# Side-chain swaps in a minibinder for an archaeal KH domain-containing protein

The target, a KH domain-containing protein from Archaea: MNTKVVFDINVLNIMKTFDNVTHAKLKDCIVEEEKIIFIVSENELSKAIGKNASNVKRLAEILKKKIKIVEFSSDTLKLIKNFIHPLKADNIYEENGIVVLESADSKVKGLLIGRAAQNLRKLEEYIRRYVDVKEIKVV

The starting binder, a miniprotein of 68 residues: SKNKAHELIMELLLGLVDIYQPLEKLKKELEEAGDPEAPEVEEIAEEVREILRKLMEERRKLLSEENQ

Computed backbone of the complex, before any changes:
Amino acid sequence: MNTKVVFDINVLNIMKTFDNVTHAKLKDCIVEEEKIIFIVSENELSKAIGKNASNVKRLAEILKKKIKIVEFSSDTLKLIKNFIHPLKADNIYEENGIVVLESADSKVKGLLIGRAAQNLRKLEEYIRRYVDVKEIKVV
Amino acid sequence: SKNKAHELIMELLLGLVDIYQPLEKLKKELEEAGDPEAPEVEEIAEEVREILRKLMEERRKLLSEENQ
């Protein structure tokens, strides 16, 4: 018995909607229960967002989810910086495949980590789509 | 940096979605009408889904191979 792999056509339809609204070059799309993250090619961020966030507002209206647009980078630290926006770390560095996010602000650290480290585990999951990182820490 | 192959696969995927969407609409309409052609349209839709699946898989491989 040959079982065909069922793929999620919903993701493809979401990518098509993004293309129709923005015409920005899309690298990847991460669909979650409450939000969609669109990862766009370098230098496509302004085009994807649109004037006065017009494209983001339209995408949110059509797709009925929160929209986040992240600019891709081949530099791992820059990519992580882009994913955590609007949060900012005081310093970001890598040693032996471990990325460290430093912040003196305990509120920022709490938001980066999230309850039961869920935000930090999600960040690791997102980055691992593109780059092999051993761990992301917040100090 | 340059990921021309990924861009071309994305163009192919977006184009095939434009074909796939009316194909699924046709299948749904035939099924609701009890039309005997519904199974044949479903077979065609499955072939397009398989092509989409393969392209999505290749796209995923290209994304994971971009270690810079």

## The site

The binder laid two helices across the target. Helix 1 placed Met10, Leu13, Leu14, Val17 and Tyr20 along a surface formed by target Ile9, Leu12, Met15, Lys16, Asp19 and Leu26, while binder Asp18 formed a salt bridge with target Lys16. Helix 2 ran from target Phe7 and Leu12 toward target Lys27, Asp28 and Tyr130, and the binder's tail ended at target Ser74.

All structures and changes in binding were predicted by computation, and none was checked by measurement. Each design was made from the best one so far, called the reference, and compared with it. Every swap was in the binder.

## Design 1: Asn3 to Tyr, Tyr20 to Lys

On helix 1, Asn3 only grazed target Lys27, and Tyr20 rested against target Ile9. When both swaps were introduced into the starting design, predicted binding was greatly weakened, and they were dropped.

Neither new side chain could be placed reliably, so contacts could not explain the result. Losing the aromatic cover on target Ile9 was a plausible cause, but the swaps were not tested separately.

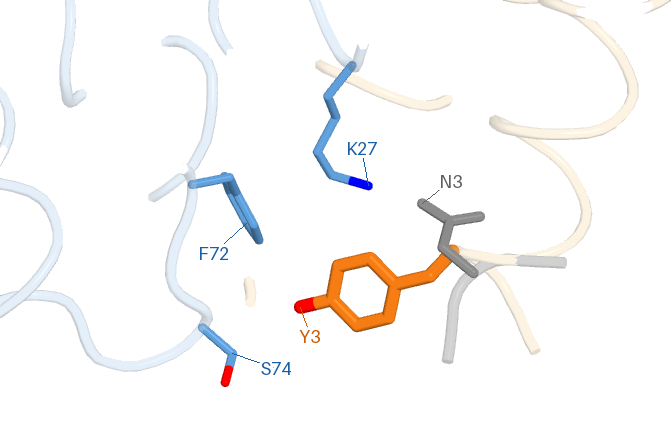
Asn3 to Tyr, with the old side chain in gray, the new one in orange, and target Lys27, Phe72 and Ser74 in blue. Throughout, dashed lines are the polar contacts of just the one model drawn; the text counts only contacts that most of the models share.

## Design 2: Leu63 to Lys

Leu63, on helix 2, sat against target Lys27, Asp28 and Tyr130. For the Lys63 variant, the computed strength of binding shrank sharply, and leucine stayed.

Lysine formed a salt bridge with target Asp28 and still touched Tyr130, but it left target Lys27 and brought its positive charge near target Arg129. The salt bridge probably could not repay that repulsion and the loss of leucine's fit.

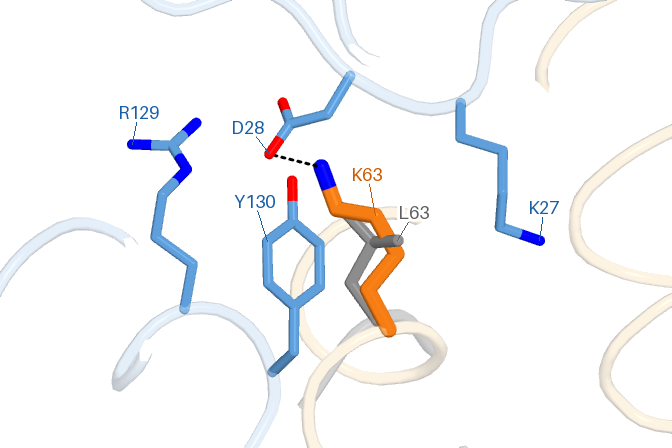
Leu63 to Lys among target Lys27, Asp28, Arg129 and Tyr130.

## Design 3: Glu7 to Tyr

Glu7, on helix 1, made only glancing contact with target Lys25. By the model's reckoning, the Tyr7 variant was a weaker binder than the reference, and it was set aside.

Tyrosine made a hydrogen bond to target Ser41, while binder Gln68 came away from target Ser74. The glutamate may have mattered through its attraction to target Lys25, since opposite charges need not pack closely to interact.

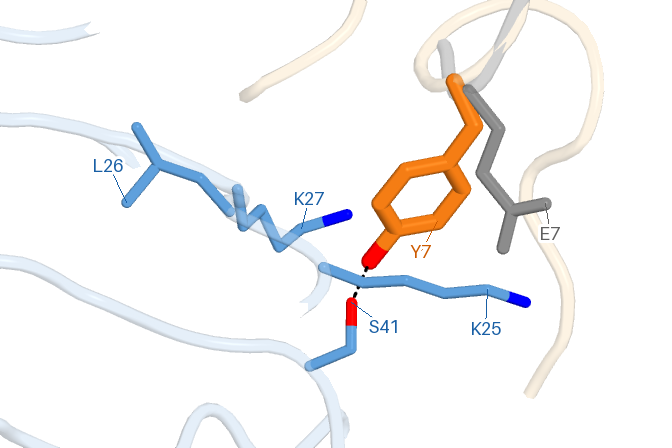
Glu7 to Tyr beside target Lys25, Leu26, Lys27 and Ser41.

## Design 4: Ser1 to His, Ser64 to Lys

Ser1 had no lasting contact, and Ser64, on helix 2, just brushed target Arg129 and Tyr130. When these swaps entered the reference, predicted binding was essentially unchanged, so neither was kept.

His1 found no partner. Lys64 lay against target Tyr130, hydrogen-bonded to the backbone of target Arg128 and paired with target Asp132. Such polar contacts may have yielded little because they replaced good interactions with water.

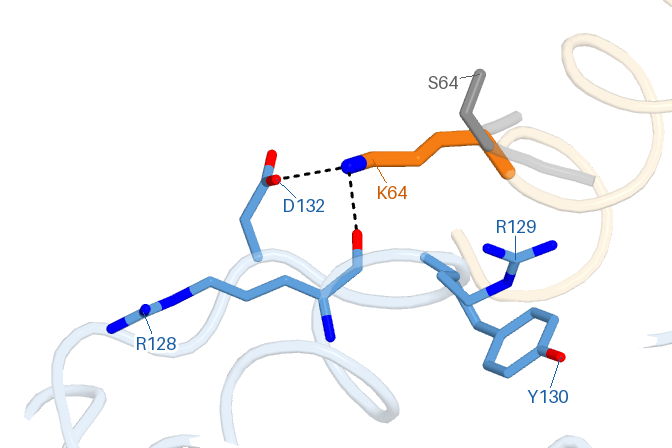
Ser64 to Lys with target Arg128, Arg129, Tyr130 and Asp132.

## Design 5: Glu46 to Gln

Glu46, on helix 2, made no consistent contact with the target. For the Gln46 variant, the modelled strength of binding persisted, and the reference stood.

Glutamine also stayed off the target, which probably made the lost charge unimportant. Binder Glu65 gained contacts with target Tyr130 and Val131, to no evident benefit.

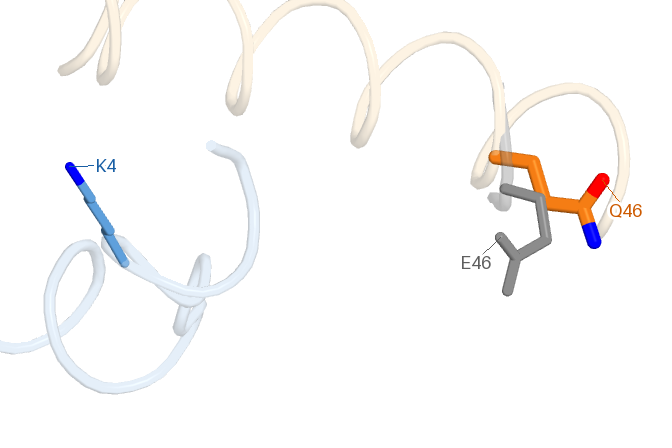
Glu46 to Gln, shown with target Lys4.

## Design 6: Glu66 to Ile

Glu66, near the end of helix 2, had no regular partner on the target. By the model's reckoning, the Ile66 variant was a stronger binder, and it became the reference.

Isoleucine settled against target Phe72. Binder Met56 also reached target Phe7, and binder Asn67 replaced Gln68 at target Ser74. The likely gain was hydrophobic: a branched hydrocarbon side chain can shield an aromatic ring from water without burying a charge.

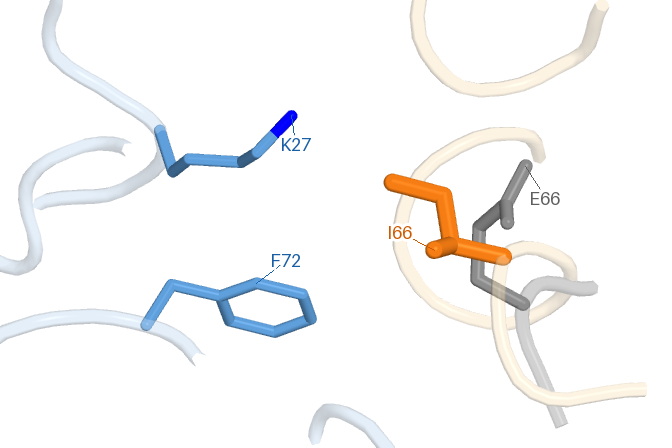
Glu66 to Ile near target Lys27 and Phe72.

## Design 7: Asn3 to Glu

In the new reference, Asn3 hydrogen-bonded to target Lys27. When glutamate was introduced there, computed binding stayed about the same, and asparagine was retained.

Glu3 only skimmed target Lys27 and formed no salt bridge. The original hydrogen bond was perhaps worth little, or a loose charge attraction made up for it.

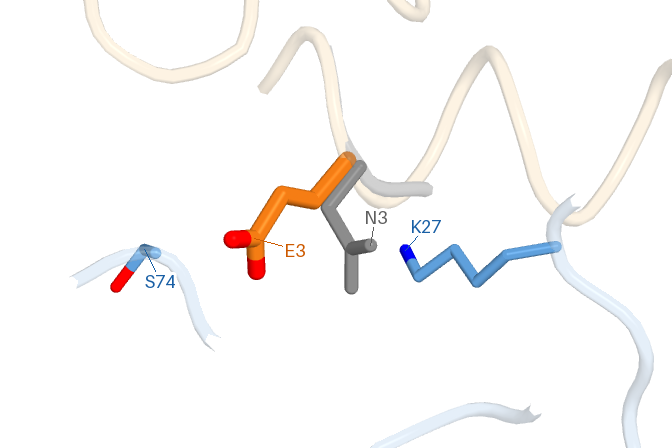
Asn3 to Glu with target Lys27 and Ser74.

## Design 8: Leu63 to Ile

Leu63 still lay against target Lys27, Asp28 and Tyr130. For the Ile63 variant, the predicted strength of binding shrank, and the swap was rejected.

Isoleucine touched target Asp28 and Tyr130 but, like lysine earlier, missed Lys27. It is about as hydrophobic as leucine but branches closer to the backbone, so this position appeared to depend on shape as well as polarity.

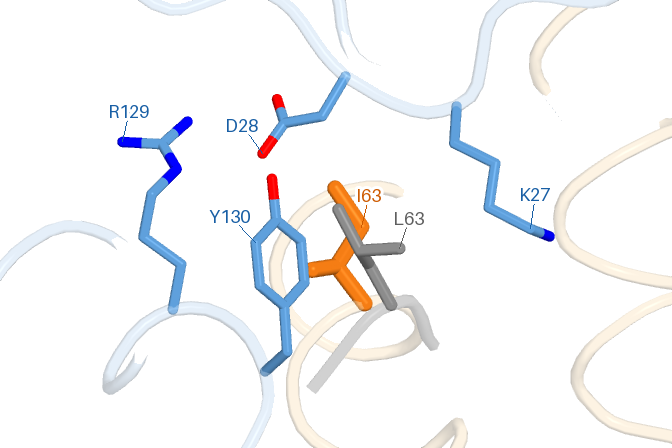
Leu63 to Ile among target Lys27, Asp28, Arg129 and Tyr130.

## Design 9: Met10 to Phe

Met10, on helix 1, leaned on target Leu26. The model rated the Phe10 variant a far weaker binder than the reference, so methionine remained.

The ring touched target Met15 as well as Leu26, but other contacts suffered. Binder Leu14 lost target Met15, binder Val17 lost target Lys16, and binder Arg59 lost its salt bridge to target Asp28, though it gained a hydrogen bond to the target's Leu26 backbone. A rigid ring probably crowded a space that flexible methionine could adapt to.

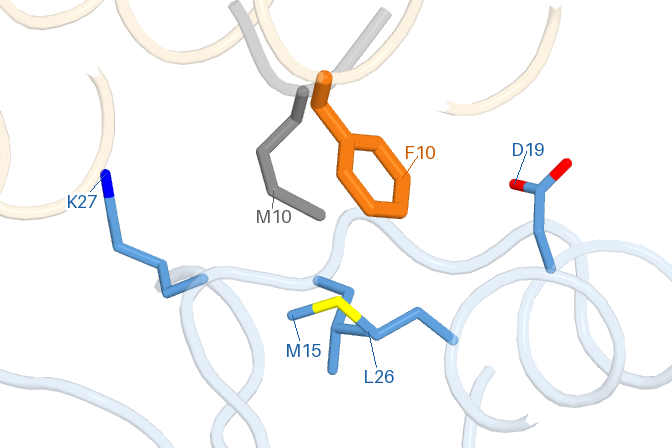
Met10 to Phe beside target Met15, Asp19, Leu26 and Lys27.

## Design 10: Arg53 to Lys, Glu57 to Asp, Arg60 to Met, Asn67 to Met

Along helix 2, Arg53 touched target Phe7 and Asn67 touched target Ser74 and Val131, while Glu57 and Arg60 had no stable partners. When all four swaps were introduced, predicted binding improved, and this design became the reference.

Lys53 stayed on target Phe7, and Asp57 remained free. Met60 reached target Asp28, Arg129 and Tyr130, while Met67 nestled among target Phe72, Ser74, Thr76, Leu79, Tyr130 and Val131. Binder Leu63 gained target Phe72, although binder Leu13 and Met56 lost some packing. The methionines plausibly helped by covering nonpolar surface, but no swap was isolated.

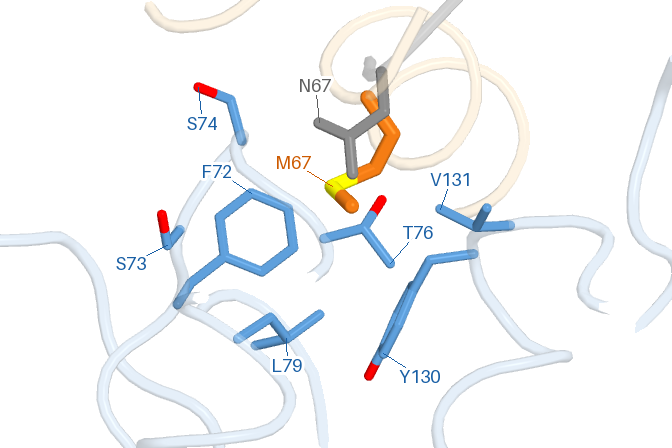
Asn67 to Met with target Phe72, Ser74, Thr76, Leu79, Tyr130 and Val131.

## Design 11: Gly34 to Ser

Gly34 sat in the loop between the binder's helices, away from the target. For the Ser34 variant, the expected strength of binding held, and the swap was not adopted.

Serine was likewise out of reach, and the loop apparently tolerated a small side chain.

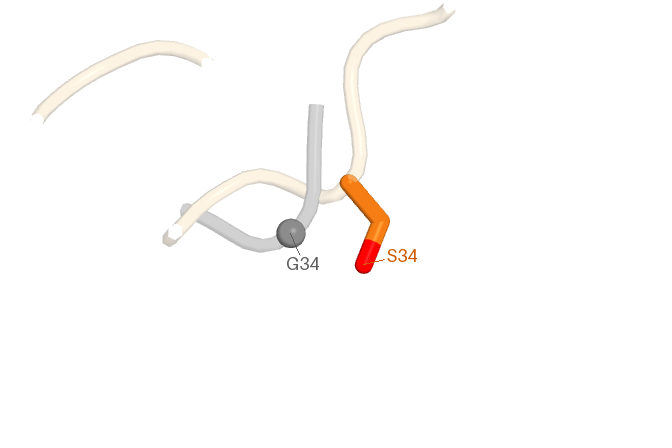
Gly34 to Ser, with no target residue close enough to draw.

## Design 12: Leu14 to Val, Leu52 to Gly

Leu14, on helix 1, covered target Met15, Lys16 and Asp19, and Leu52, on helix 2, covered target Phe7 and Leu12. By the model's reckoning, the double variant bound more weakly than the reference, and both leucines stayed.

Val14 fell short of target Met15, and Gly52 had no side chain to offer. Binder Met10 and Leu13 picked up contacts with target Met15 and Leu12, respectively, but these seemingly did not replace the lost packing. Both swaps may also have destabilized their helices.

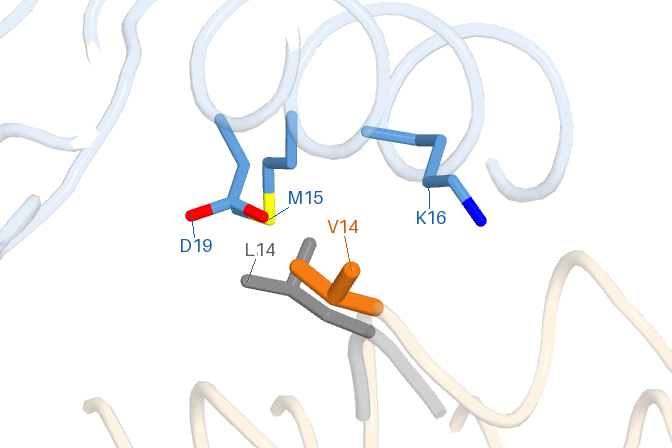
Leu14 to Val beside target Met15, Lys16 and Asp19.

## Design 13: Tyr20 to Arg, Met56 to Leu

Tyr20 rested on target Ile9, and Met56, on helix 2, touched target Leu12 and Met15. When this pair of swaps entered the reference, modelled binding was much weakened, and neither was carried forward.

Arg20 still touched target Ile9, but binder Gln21 lost its hydrogen bond to target Asn13. Leu56 met target Asp8 and Leu12 and no longer reached Met15. Either leucine's shorter reach or the missing ring could have been responsible. Both designs that replaced Tyr20 with a positive residue fared badly, though each carried another swap.

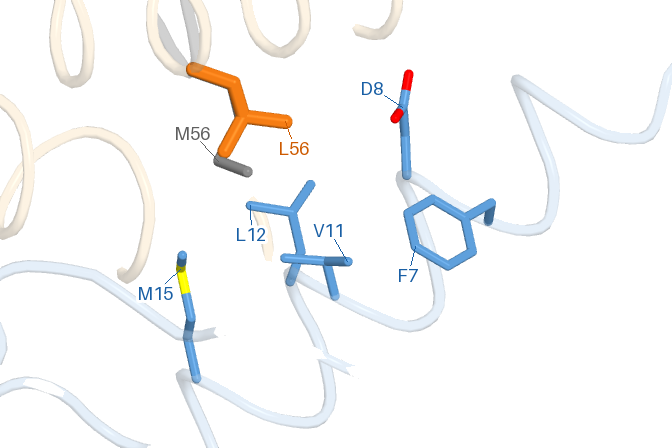
Met56 to Leu among target Phe7, Asp8, Val11, Leu12 and Met15.

## Design 14: Met10 to Trp, Leu14 to Tyr

Met10 touched target Leu26, and Leu14, a helical turn away, touched target Met15, Lys16 and Asp19. For this doubly aromatic variant, the predicted strength of binding fell steeply, and it was discarded.

Trp10 added contact with target Met15, and Tyr14 kept leucine's partners, so the contacts alone did not explain the loss. Excess bulk was a reasonable inference, in line with phenylalanine at position 10.

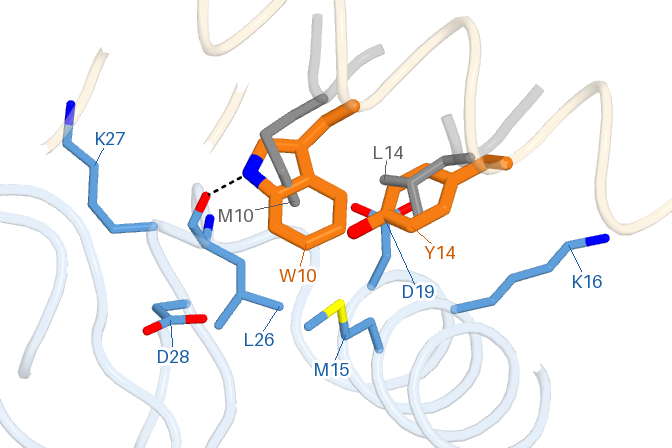
Leu14 to Tyr and Met10 to Trp with target Met15, Lys16, Asp19, Leu26, Lys27 and Asp28.

## Design 15: Arg59 to Tyr

Arg59, on helix 2, formed a salt bridge with target Asp28 and a hydrogen bond to the backbone of target Lys27, while lying near the like charge of target Arg129. The model judged the Tyr59 variant a much weaker binder than the reference, and arginine stayed.

Tyrosine kept the hydrogen bond and touched target Phe7 and Met15, but the salt bridge was gone. Binder Met60 also lost target Tyr130, and binder Met67 lost target Leu79. The charge pair probably helped to seat this end of the helix.

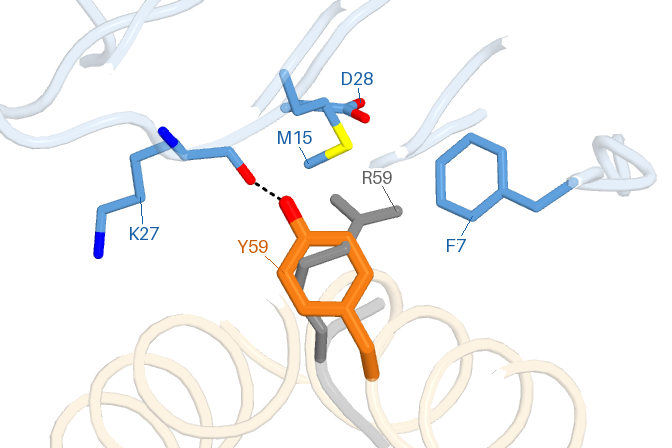
Arg59 to Tyr near target Phe7, Met15, Lys27 and Asp28.

## Design 16: Val17 to Tyr, Ser64 to Arg

Val17, on helix 1, touched target Leu12 and Lys16, while Ser64 scarcely reached target Arg129 and Tyr130. When both swaps were introduced, computed binding improved, and the design became the reference.

Tyr17 spread across target Ile9, Leu12, Asn13 and Lys16. Arg64 lay against target Tyr130 and hydrogen-bonded to the backbone of target Arg129. Binder Leu13 regained target Leu12, while binder Gln21 and Arg59 lost hydrogen bonds. Lysine at position 64 had brought no evident gain, which hinted that the broad tyrosine ring mattered more, but arginine could also have contributed.

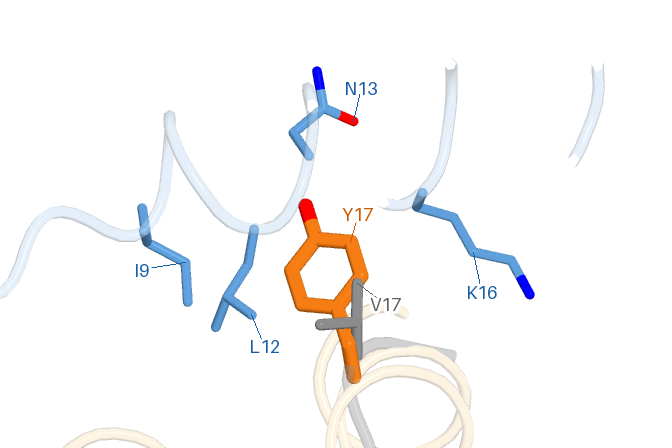
Val17 to Tyr with target Ile9, Leu12, Asn13 and Lys16.

## Design 17: Lys2 to Leu, Asp35 to Ser

Neither Lys2, at the start of helix 1, nor Asp35, in the loop, engaged the target. For this variant, the predicted strength of binding persisted, and the reference was retained.

Both new residues stayed clear of the target, which likely explained the indifference. Extra contacts elsewhere, including a salt bridge from binder Arg64 to target Asp132, brought no clear benefit.

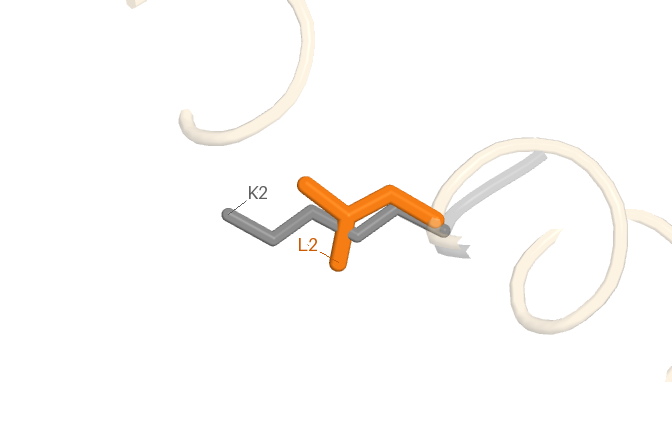
Lys2 to Leu, with no target residue near enough to show.

## The final design

Design 16 was the best overall, with a confidently modelled interface and far better predicted binding than the start. It carried Val17 to Tyr, Arg53 to Lys, Glu57 to Asp, Arg60 to Met, Ser64 to Arg, Glu66 to Ile and Asn67 to Met.

Its sequence: SKNKAHELIMELLLGLYDIYQPLEKLKKELEEAGDPEAPEVEEIAEEVREILKKLMDERMKLLREIMQ

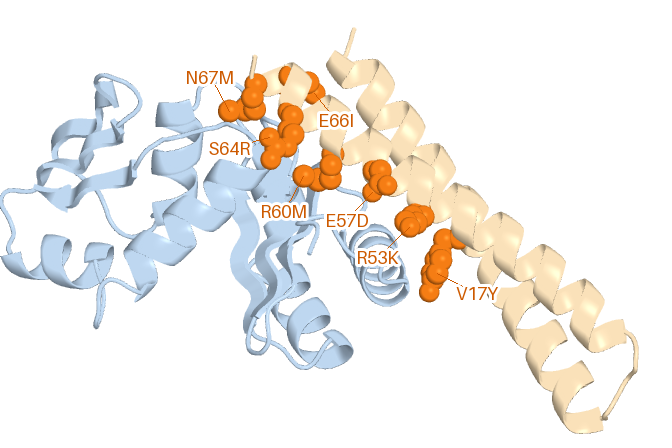
The final complex, with the target in pale blue, the binder in pale orange and the side chains that differ from the start as orange spheres.

## What this target wants from a binder

On helix 1, the predictions favored nonaromatic, hydrophobic side chains at binder Met10 and Leu14, facing target Leu26 and Met15. Aromatic rings suited the surface farther along, where binder Tyr17 and Tyr20 covered target Ile9 and its surroundings. Binder Glu7, which ended up paired with target Lys25, was preferred to tyrosine.

On helix 2, they favored Arg59 opposite target Asp28 and the particular shape of Leu63 against target Lys27 and Tyr130. They also favored nonpolar cover: binder Leu52 and Met56 over target Phe7 and Leu12, and binder Met60, Ile66 and Met67 around target Phe72 and Tyr130. The evidence for binder positions 7, 10, 59, 63 and 66 came from single swaps, while the rest came from combined swaps and was less certain.

The predictions argued against rings at binder position 10, lysine or isoleucine at 63, and giving up the salt bridge at 59. More tentatively, they disfavored trimming Leu14 and Leu52 or replacing Tyr20 with a positive residue. Swaps that stayed off the target changed little, and new polar contacts alone did not raise predicted binding. The favored designs extended nonpolar contact while largely preserving the existing fit.